User: The target is bacterial alkyltransferase-like protein 1.

Target sequence: MSVYNTIYEIVYQVPWGKVATYGQIAELANLGQKARLVGYALYKIPLETTEIPWHRVINAKGEISHSIWRKGTDYLQRSRLESEGIQFNSQGKINLSEYLWKPPV

Starting minibinder: HRALYELLAALARLSRRAQRAGGTEEDVDQVAVELIDKADELRVSDEDLHGVIRLYERMKRQYAAGEGRLDVLAQRLIDEYIPQLQ

Predicted starting complex, target first:
């Protein structure tokens, strides 16, 4: 199974109304601290045809990633998260203590 | 620019290795994985990493289209890119 497919399978498990960080996905995929690789893998997804919930992956600060990978999709990602009941504060951050996915051990 | 140059050299070396390994889809995918690892090691900025990844993506498309060997395509793209950095 490709490293990308492993990442996608884990992201697919992030529940509706919850978020995961790039680093969390990397660790679950046995990729250690390779958060930027997760970001690249998600960049490759054709956004309009995928069932993979790429929008549920955010940075460790609780922010939508502002990397140059996805500059044109920030409002789409926010809109999708808000439709799932996730709230952004006035600084554009999501409260991770409330929304962070806690996968089964 | 030393970190960026080292990352470009890594793209060339990784592409040669992928070609020698057989140039399978998995070999080509591994180039990106190791390139991003190298960028982390070198502390390359997101902007510079994105620039180098664009070269990798072009190389991958050209290779899949049968336009040449991975190592030759990578080096050509790097040679085109370096003058644009000024």
């Amino acid at each position: 199974m490709s490293v990308y497919n492993t990442i996608y399978e884990i992201v697919y498990q992030v529940p509706w109304g919850k978020v995961a960080t790039y680093g969390q996905i990397a660790e679950l995929a046995n990729l250690g601290q390779k958060a930027r690789l997760v970001g690249y893998a998600l960049y490759k997804i054709p956004l309009e045809t995928t069932e993979i919930p790429w929008h549920r992956v955010i940075n460790a600060k609780g922010e939508i990633s502002h990397s140059i990978w996805r500059k044109g999709t920030d409002y789409l990602q926010r809109s999708r998260l808000e439709s799932e009941g996730i709230q952004f504060n006035s600084q554009g951050k999501i409260n991770l203590s409330e929304y962070l996915w806690k996968p089964p051990v | 620019h030393r970190a960026l140059y080292e990352l470009l050299a890594a793209l060339a070396r990784l592409s040669r290795r992928a070609q020698r390994a057989g140039g399978t889809e998995e070999d080509v995918d591994q180039v990106a994985v190791e390139l991003i690892d190298k960028a982390d090691e070198l502390r390359v900025s997101d902007e510079d990493l994105h620039g180098v990844i664009r070269l990798y993506e072009r190389m991958k498309r050209q290779y899949a289209a049968g336009e040449g060997r991975l190592d030759v395509l990578a080096q050509r793209l790097i040679d085109e890119y370096i003058p644009q950095l000024q």

All structures and outcomes here are computed predictions of the interface, not measurements. What does the binder edit D46E+H50D do?

Model: It underperforms the starting design in silico. E46 keeps the salt bridge to target R36, and binder V33 gains contact with target Y4. However, H50 lay against target I68 and W69, while D50 reaches only I68. A short, charged side chain may suit that hydrophobic patch poorly.

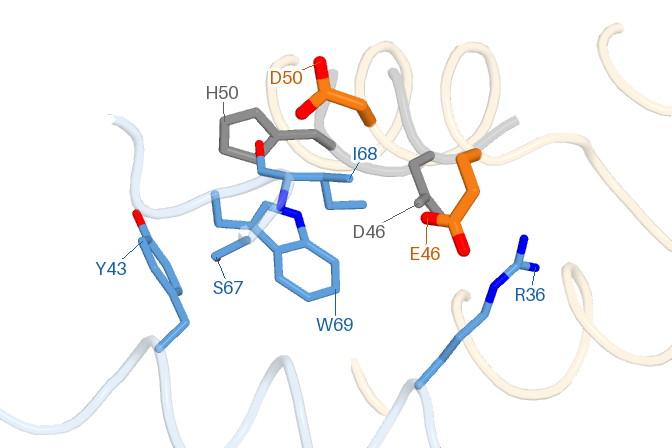
H50D+D46E near target R36, I68 and W69, with old side chains gray, new ones orange and target residues blue. Here and below, any dashes link polar atoms that lie close in one sampled model; some don't hold up in repeat predictions, and the text doesn't count them.

User: What about D40W+S45H?

Model: This step underperforms badly in silico, and the binder cannot be placed reliably. D40 formed a salt bridge with target R36, which loop residue S45 only grazed. Losing that charge pair is a plausible cause, though neither edit is tested alone.

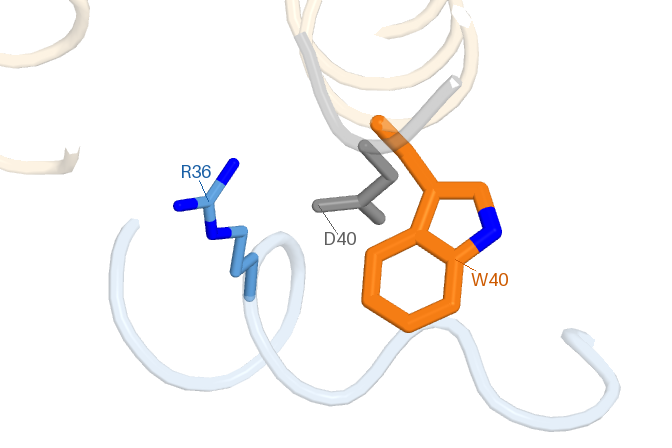
D40W beside target R36.

User: And V44E+D46Q?

Model: In silico, it underperforms by a wide margin. Both original residues held target R36, V44 through a backbone hydrogen bond and D46 through a salt bridge. The variant's binding mode is uncertain, but neutral glutamine cannot replace that charge pair.

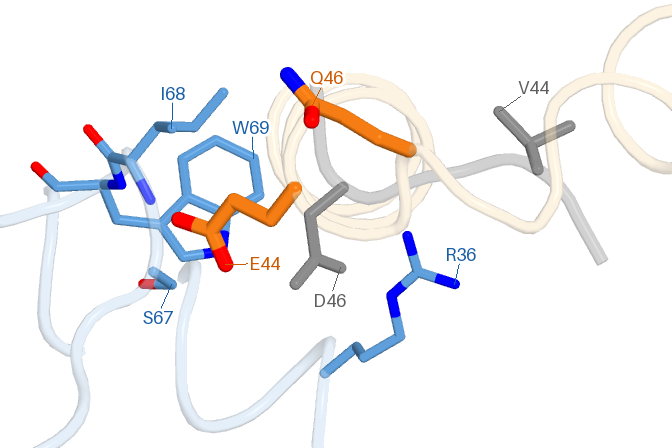
V44E+D46Q laid onto the earlier design's pose, near target R36, I68 and W69.

User: How does E47D+K60L fare?

Model: It roughly ties with the start in silico and is not kept. Either acid at binder position 47 only brushes target I68. K60L removes a positive charge near target K44, but the leucine finds no lasting contact, and relieving the repulsion brings no evident benefit.

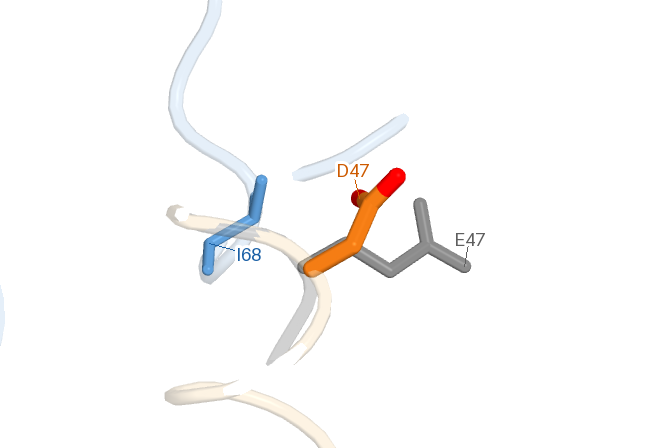
E47D beside target I68.

User: What happens with D46Y+I53V?

Model: The pair strongly underperforms in silico, leaving no dependable pose. Tyrosine removes the charge that paired D46 with target R36, and valine shortens a side chain that rested on target Y40 and W69. Either loss could matter.

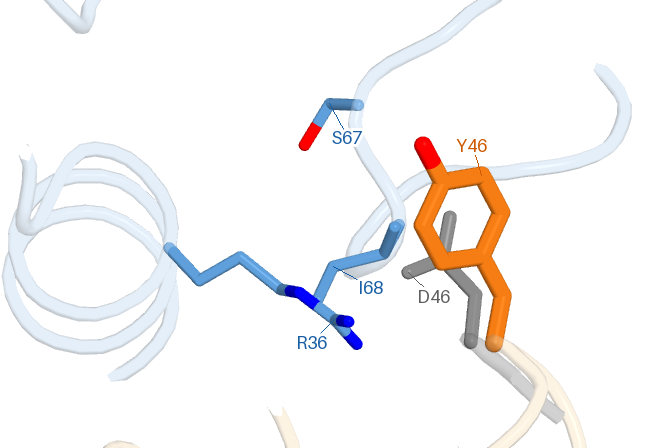
D46Y near target R36, S67 and I68.

User: And S45Y+Y56K?

Model: It also underperforms heavily in silico. Binder S45 and Y56 only skimmed target R36 and Y40, respectively, and the variant has no trustworthy placement, so the contacts do not explain the drop.

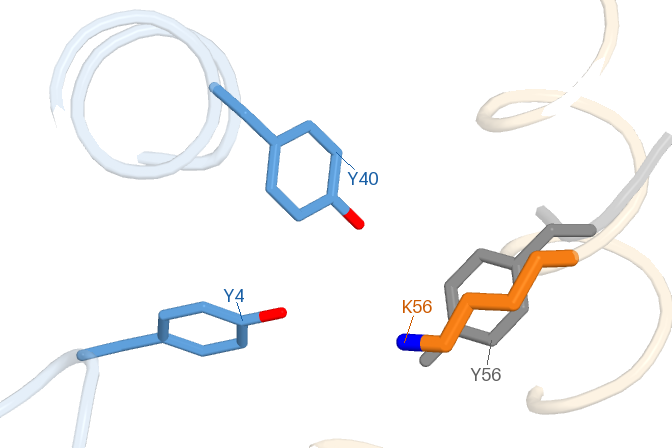
Y56K near target Y4 and Y40.

User: What does L11F+I53M do?

Model: It comes out about level in silico, so the start remains the best design so far. Binder position 11, in the first helix, has no persistent target contact either way. M53 covers target Y40 and W69 as isoleucine did, and binder A39 gains a backbone hydrogen bond to target R36. Methionine appears tolerated here.

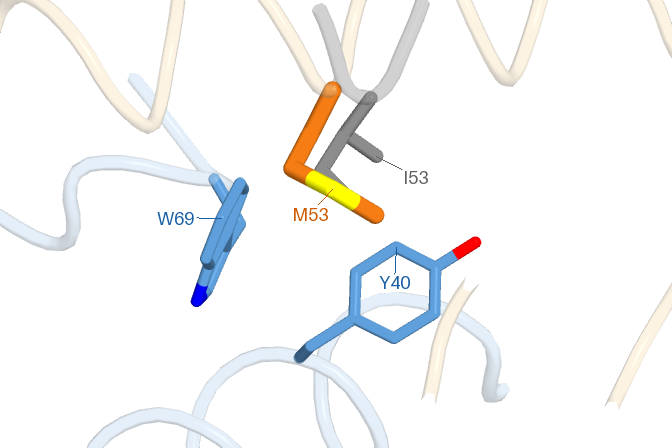
I53M beside target Y40 and W69.

User: How about D37E+H50M?

Model: Performance in silico is essentially unchanged, and neither edit is carried forward. E37 preserves the packing and salt bridge with target K34, while M50 lies on target I68 and W69 as histidine did. Covering that patch apparently does not require a ring.

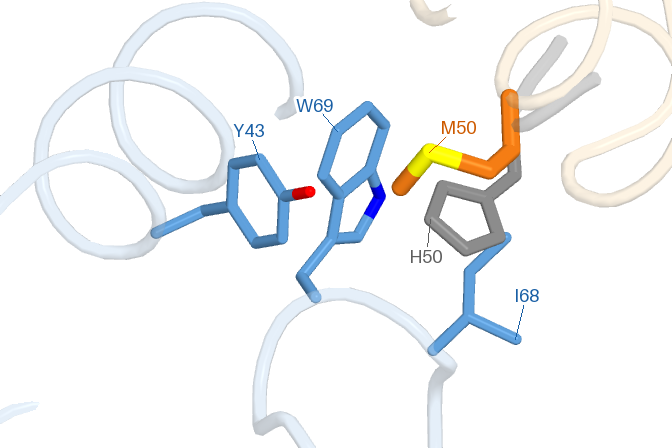
H50M near target Y43, I68 and W69.

User: What comes of I36F+I53M?

Model: This step outperforms the start in silico and becomes the best design so far. F36, in the binder's second helix, keeps isoleucine's contacts with target R36, L37 and Y40 and also reaches W69. M53 stays on target Y40 and W69. Binder V33 picks up target V3, while binder A32 loses target Y40. Since I53M made little difference alongside L11F, the larger aromatic F36 is the likelier contributor, although the two may cooperate.

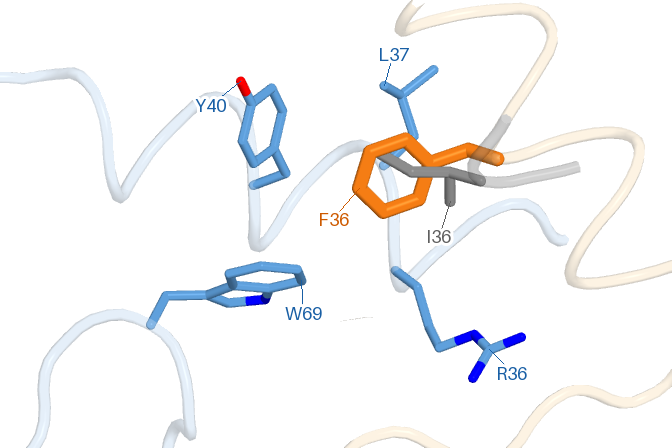
I36F among target R36, L37, Y40 and W69.

User: From there, what does F36I+D37A do?

Model: It underperforms the best design so far in silico. Returning to isoleucine gives up target W69, and A37 loses the salt bridge and most of the contact with target K34. Both losses may contribute.

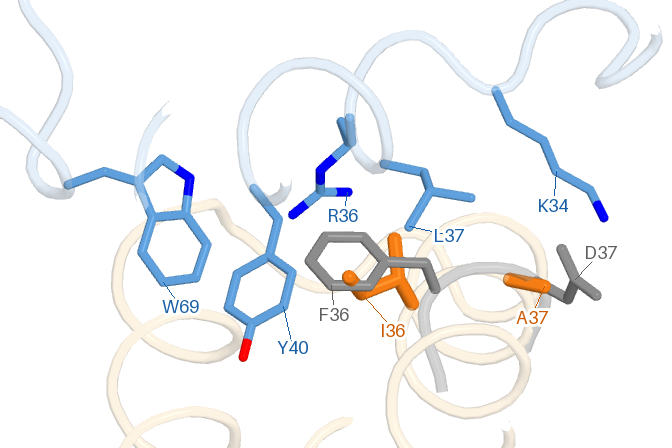
F36I+D37A near target K34, L37, Y40 and W69.

User: And F36L+E57R?

Model: That combination underperforms severely in silico, with no reliable docking arrangement. Leucine removes the ring that reached target W69. E57 packed against target Y40 and hydrogen-bonded to it, and arginine reverses its charge, perhaps unfavorably given nearby target K44.

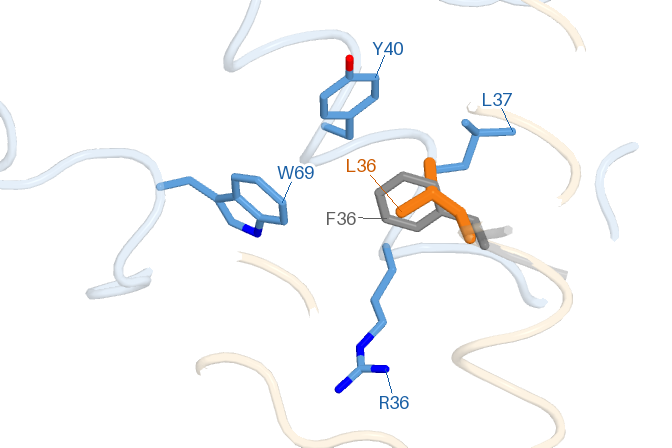
F36L with target R36, L37, Y40 and W69.

User: What about H50V+E57D?

Model: It outperforms the best design so far in silico, and both edits to the third helix are kept. V50 gives up histidine's hydrogen bond to the backbone of target I68 but still packs against I68 and W69. D57 retains the packing and hydrogen bond with target Y40 and adds a salt bridge to target K44, while binder K60 no longer sits close to that lysine. The shorter acid may improve charge pairing, though valine could share the credit.

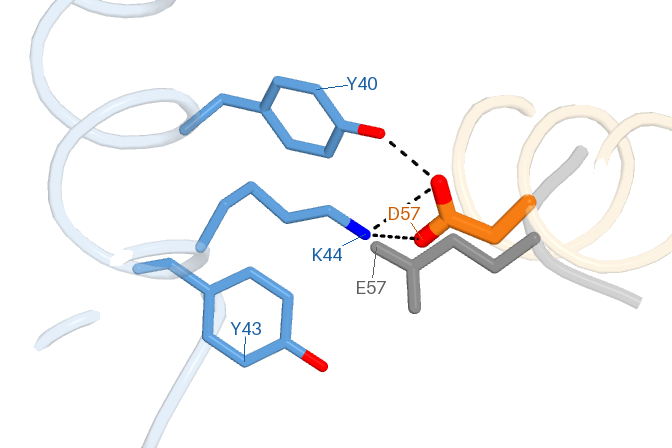
E57D near target Y40, Y43 and K44.

User: How does F36L+V44W do?

Model: In silico it underperforms by a long way, and its position on the target is unresolved. Leucine again replaces the ring spanning target R36, L37, Y40 and W69. Bulky tryptophan might also disturb the loop where V44's backbone bonded to target R36.

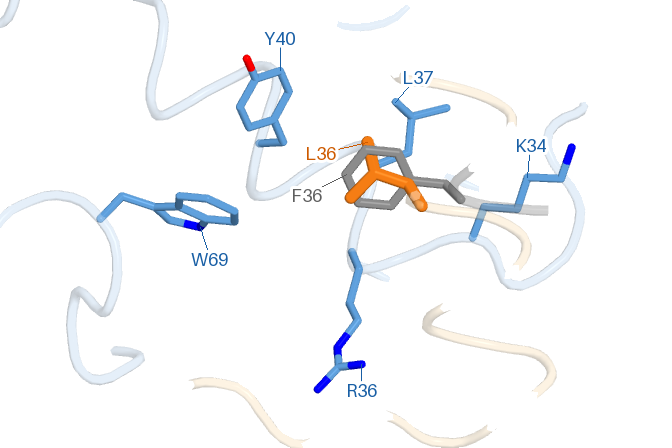
F36L near target K34, R36, L37, Y40 and W69.

User: And F36Y+M53E?

Model: This step underperforms sharply in silico. Y36 hydrogen-bonds to target W69 instead of packing on it and loses target L37, while E53 trades target Y40 for I68. The binder shifts: its D29 gains polar contacts with target Y4, Y40 and K44, but its V33, D46 and L49 lose their packing on target V3, I68 and W69, respectively. Added polarity seems ill suited to the hydrophobic center of the interface.

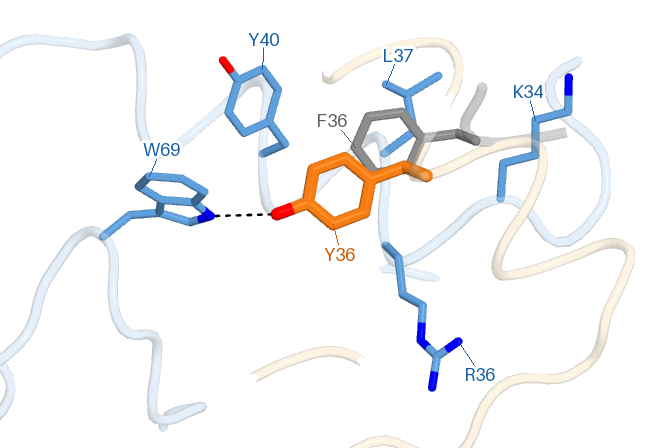
F36Y among target R36, L37, Y40 and W69.

User: What does V28I+A32V give?

Model: A design that outperforms in silico and takes over as the best design so far. A32 only grazed target Y4, whereas the larger V32 rests against target Y40. Binder position 28 makes no sustained target contact before or after. Valine's added packing is the simplest explanation, but an indirect effect of I28 is possible.

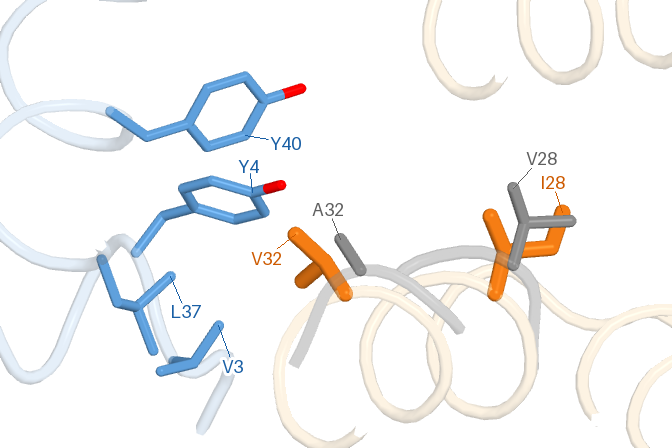
V28I+A32V with target V3, Y4, L37 and Y40.

User: How about D46E+M53Y?

Model: It greatly underperforms in silico and yields no convincing pose. D46 paired with target R36 and touched I68, while M53 lay against target Y40 and W69. Glutamate kept that salt bridge in the first step, so crowding by the rigid tyrosine is a reasonable suspicion, though D46E may cost something too.

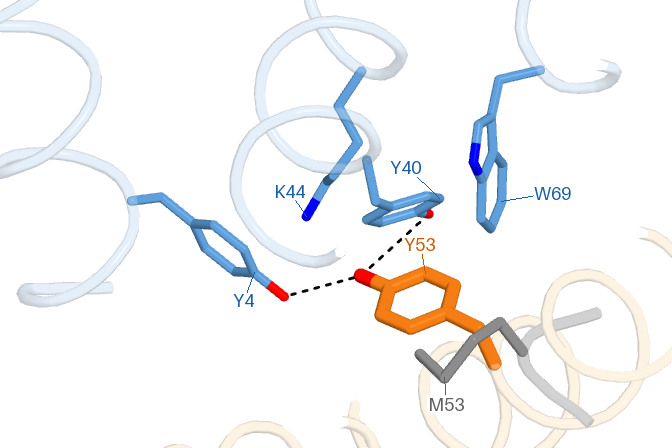
M53Y near target Y4, Y40, K44 and W69.

User: What happens with V50M+D57F?

Model: The variant underperforms markedly in silico. M50 still covers target I68 and W69, but F57 only packs on target Y40, losing the hydrogen bond to it and the salt bridge to target K44. Binder V32, F36 and L49 also lose contact with target Y40, W69 and R36, respectively. Because M50 was tolerated earlier, D57F is the more probable cause.

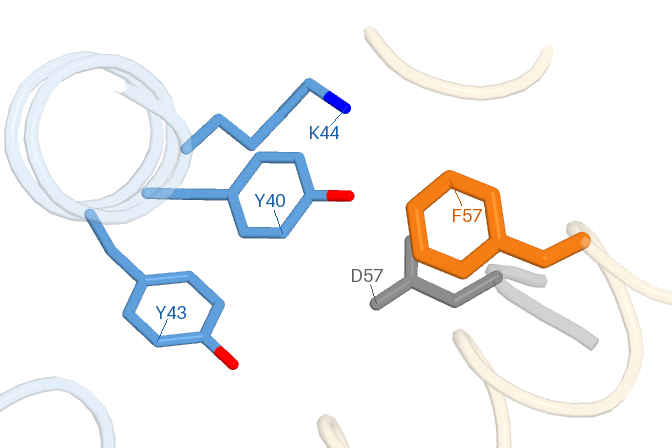
D57F beside target Y40, Y43 and K44.

User: And M53G+D57Y?

Model: It underperforms drastically in silico, and no placement is credible. Glycine removes the side chain that covered target Y40 and W69 and may weaken the helix, while tyrosine cannot replace the salt bridge to target K44. Their effects cannot be separated.

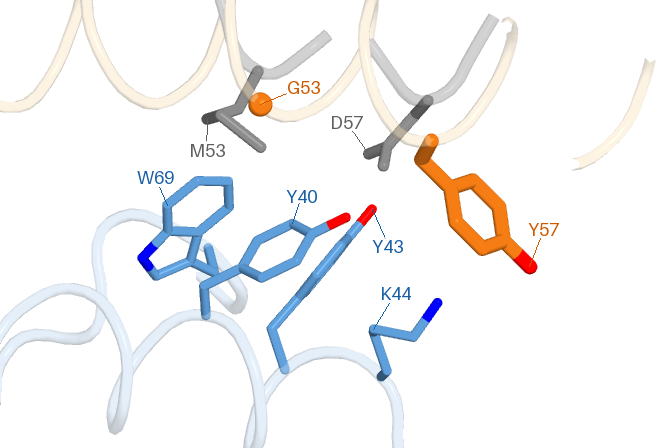
M53G+D57Y near target Y40, Y43, K44 and W69.

User: Which design is best overall?

Model: The one carrying V28I+A32V+I36F+H50V+I53M+E57D, which far outperforms the start in silico and has a confidently predicted interface.

Its sequence: HRALYELLAALARLSRRAQRAGGTEEDIDQVVVELFDKADELRVSDEDLVGVMRLYDRMKRQYAAGEGRLDVLAQRLIDEYIPQLQ

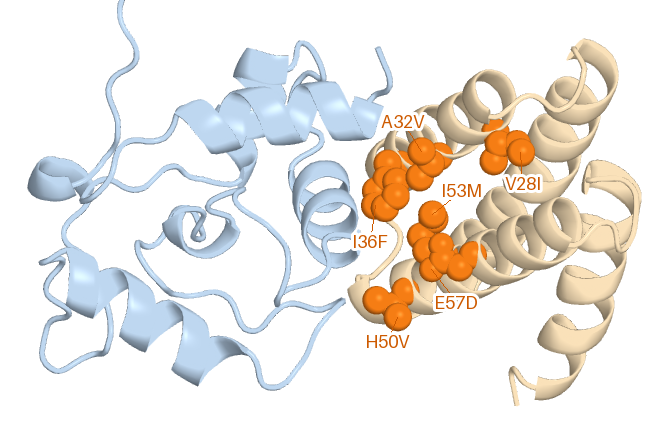
The whole final complex, with the target pale blue, the binder pale orange and side chains that differ from the start as orange spheres.

User: What does this target want from a binder?

Model: The predictions favor a hydrophobic center over target L37, Y40, I68 and W69. On the binder, that means phenylalanine at 36, methionine at 53, leucine at 49 and an uncharged residue such as valine at 50. Binder V32 adds packing on target Y40, while D29 and V33 extend the surface to target Y4 and V3.

Around that center, they favor acids facing the target's positive charges: binder D37 for target K34, binder D40 and D46 for target R36, and binder D57 for target K44, with a hydrogen bond to Y40. The binder's loop also holds target R36 through the backbone of V44.

They argue against removing those acids, putting a charge at binder position 50 or 53, replacing F36 with something smaller or more polar, and shrinking position 53 or giving it a bulky ring. Since the edits all come in pairs, these preferences for individual positions remain inferences.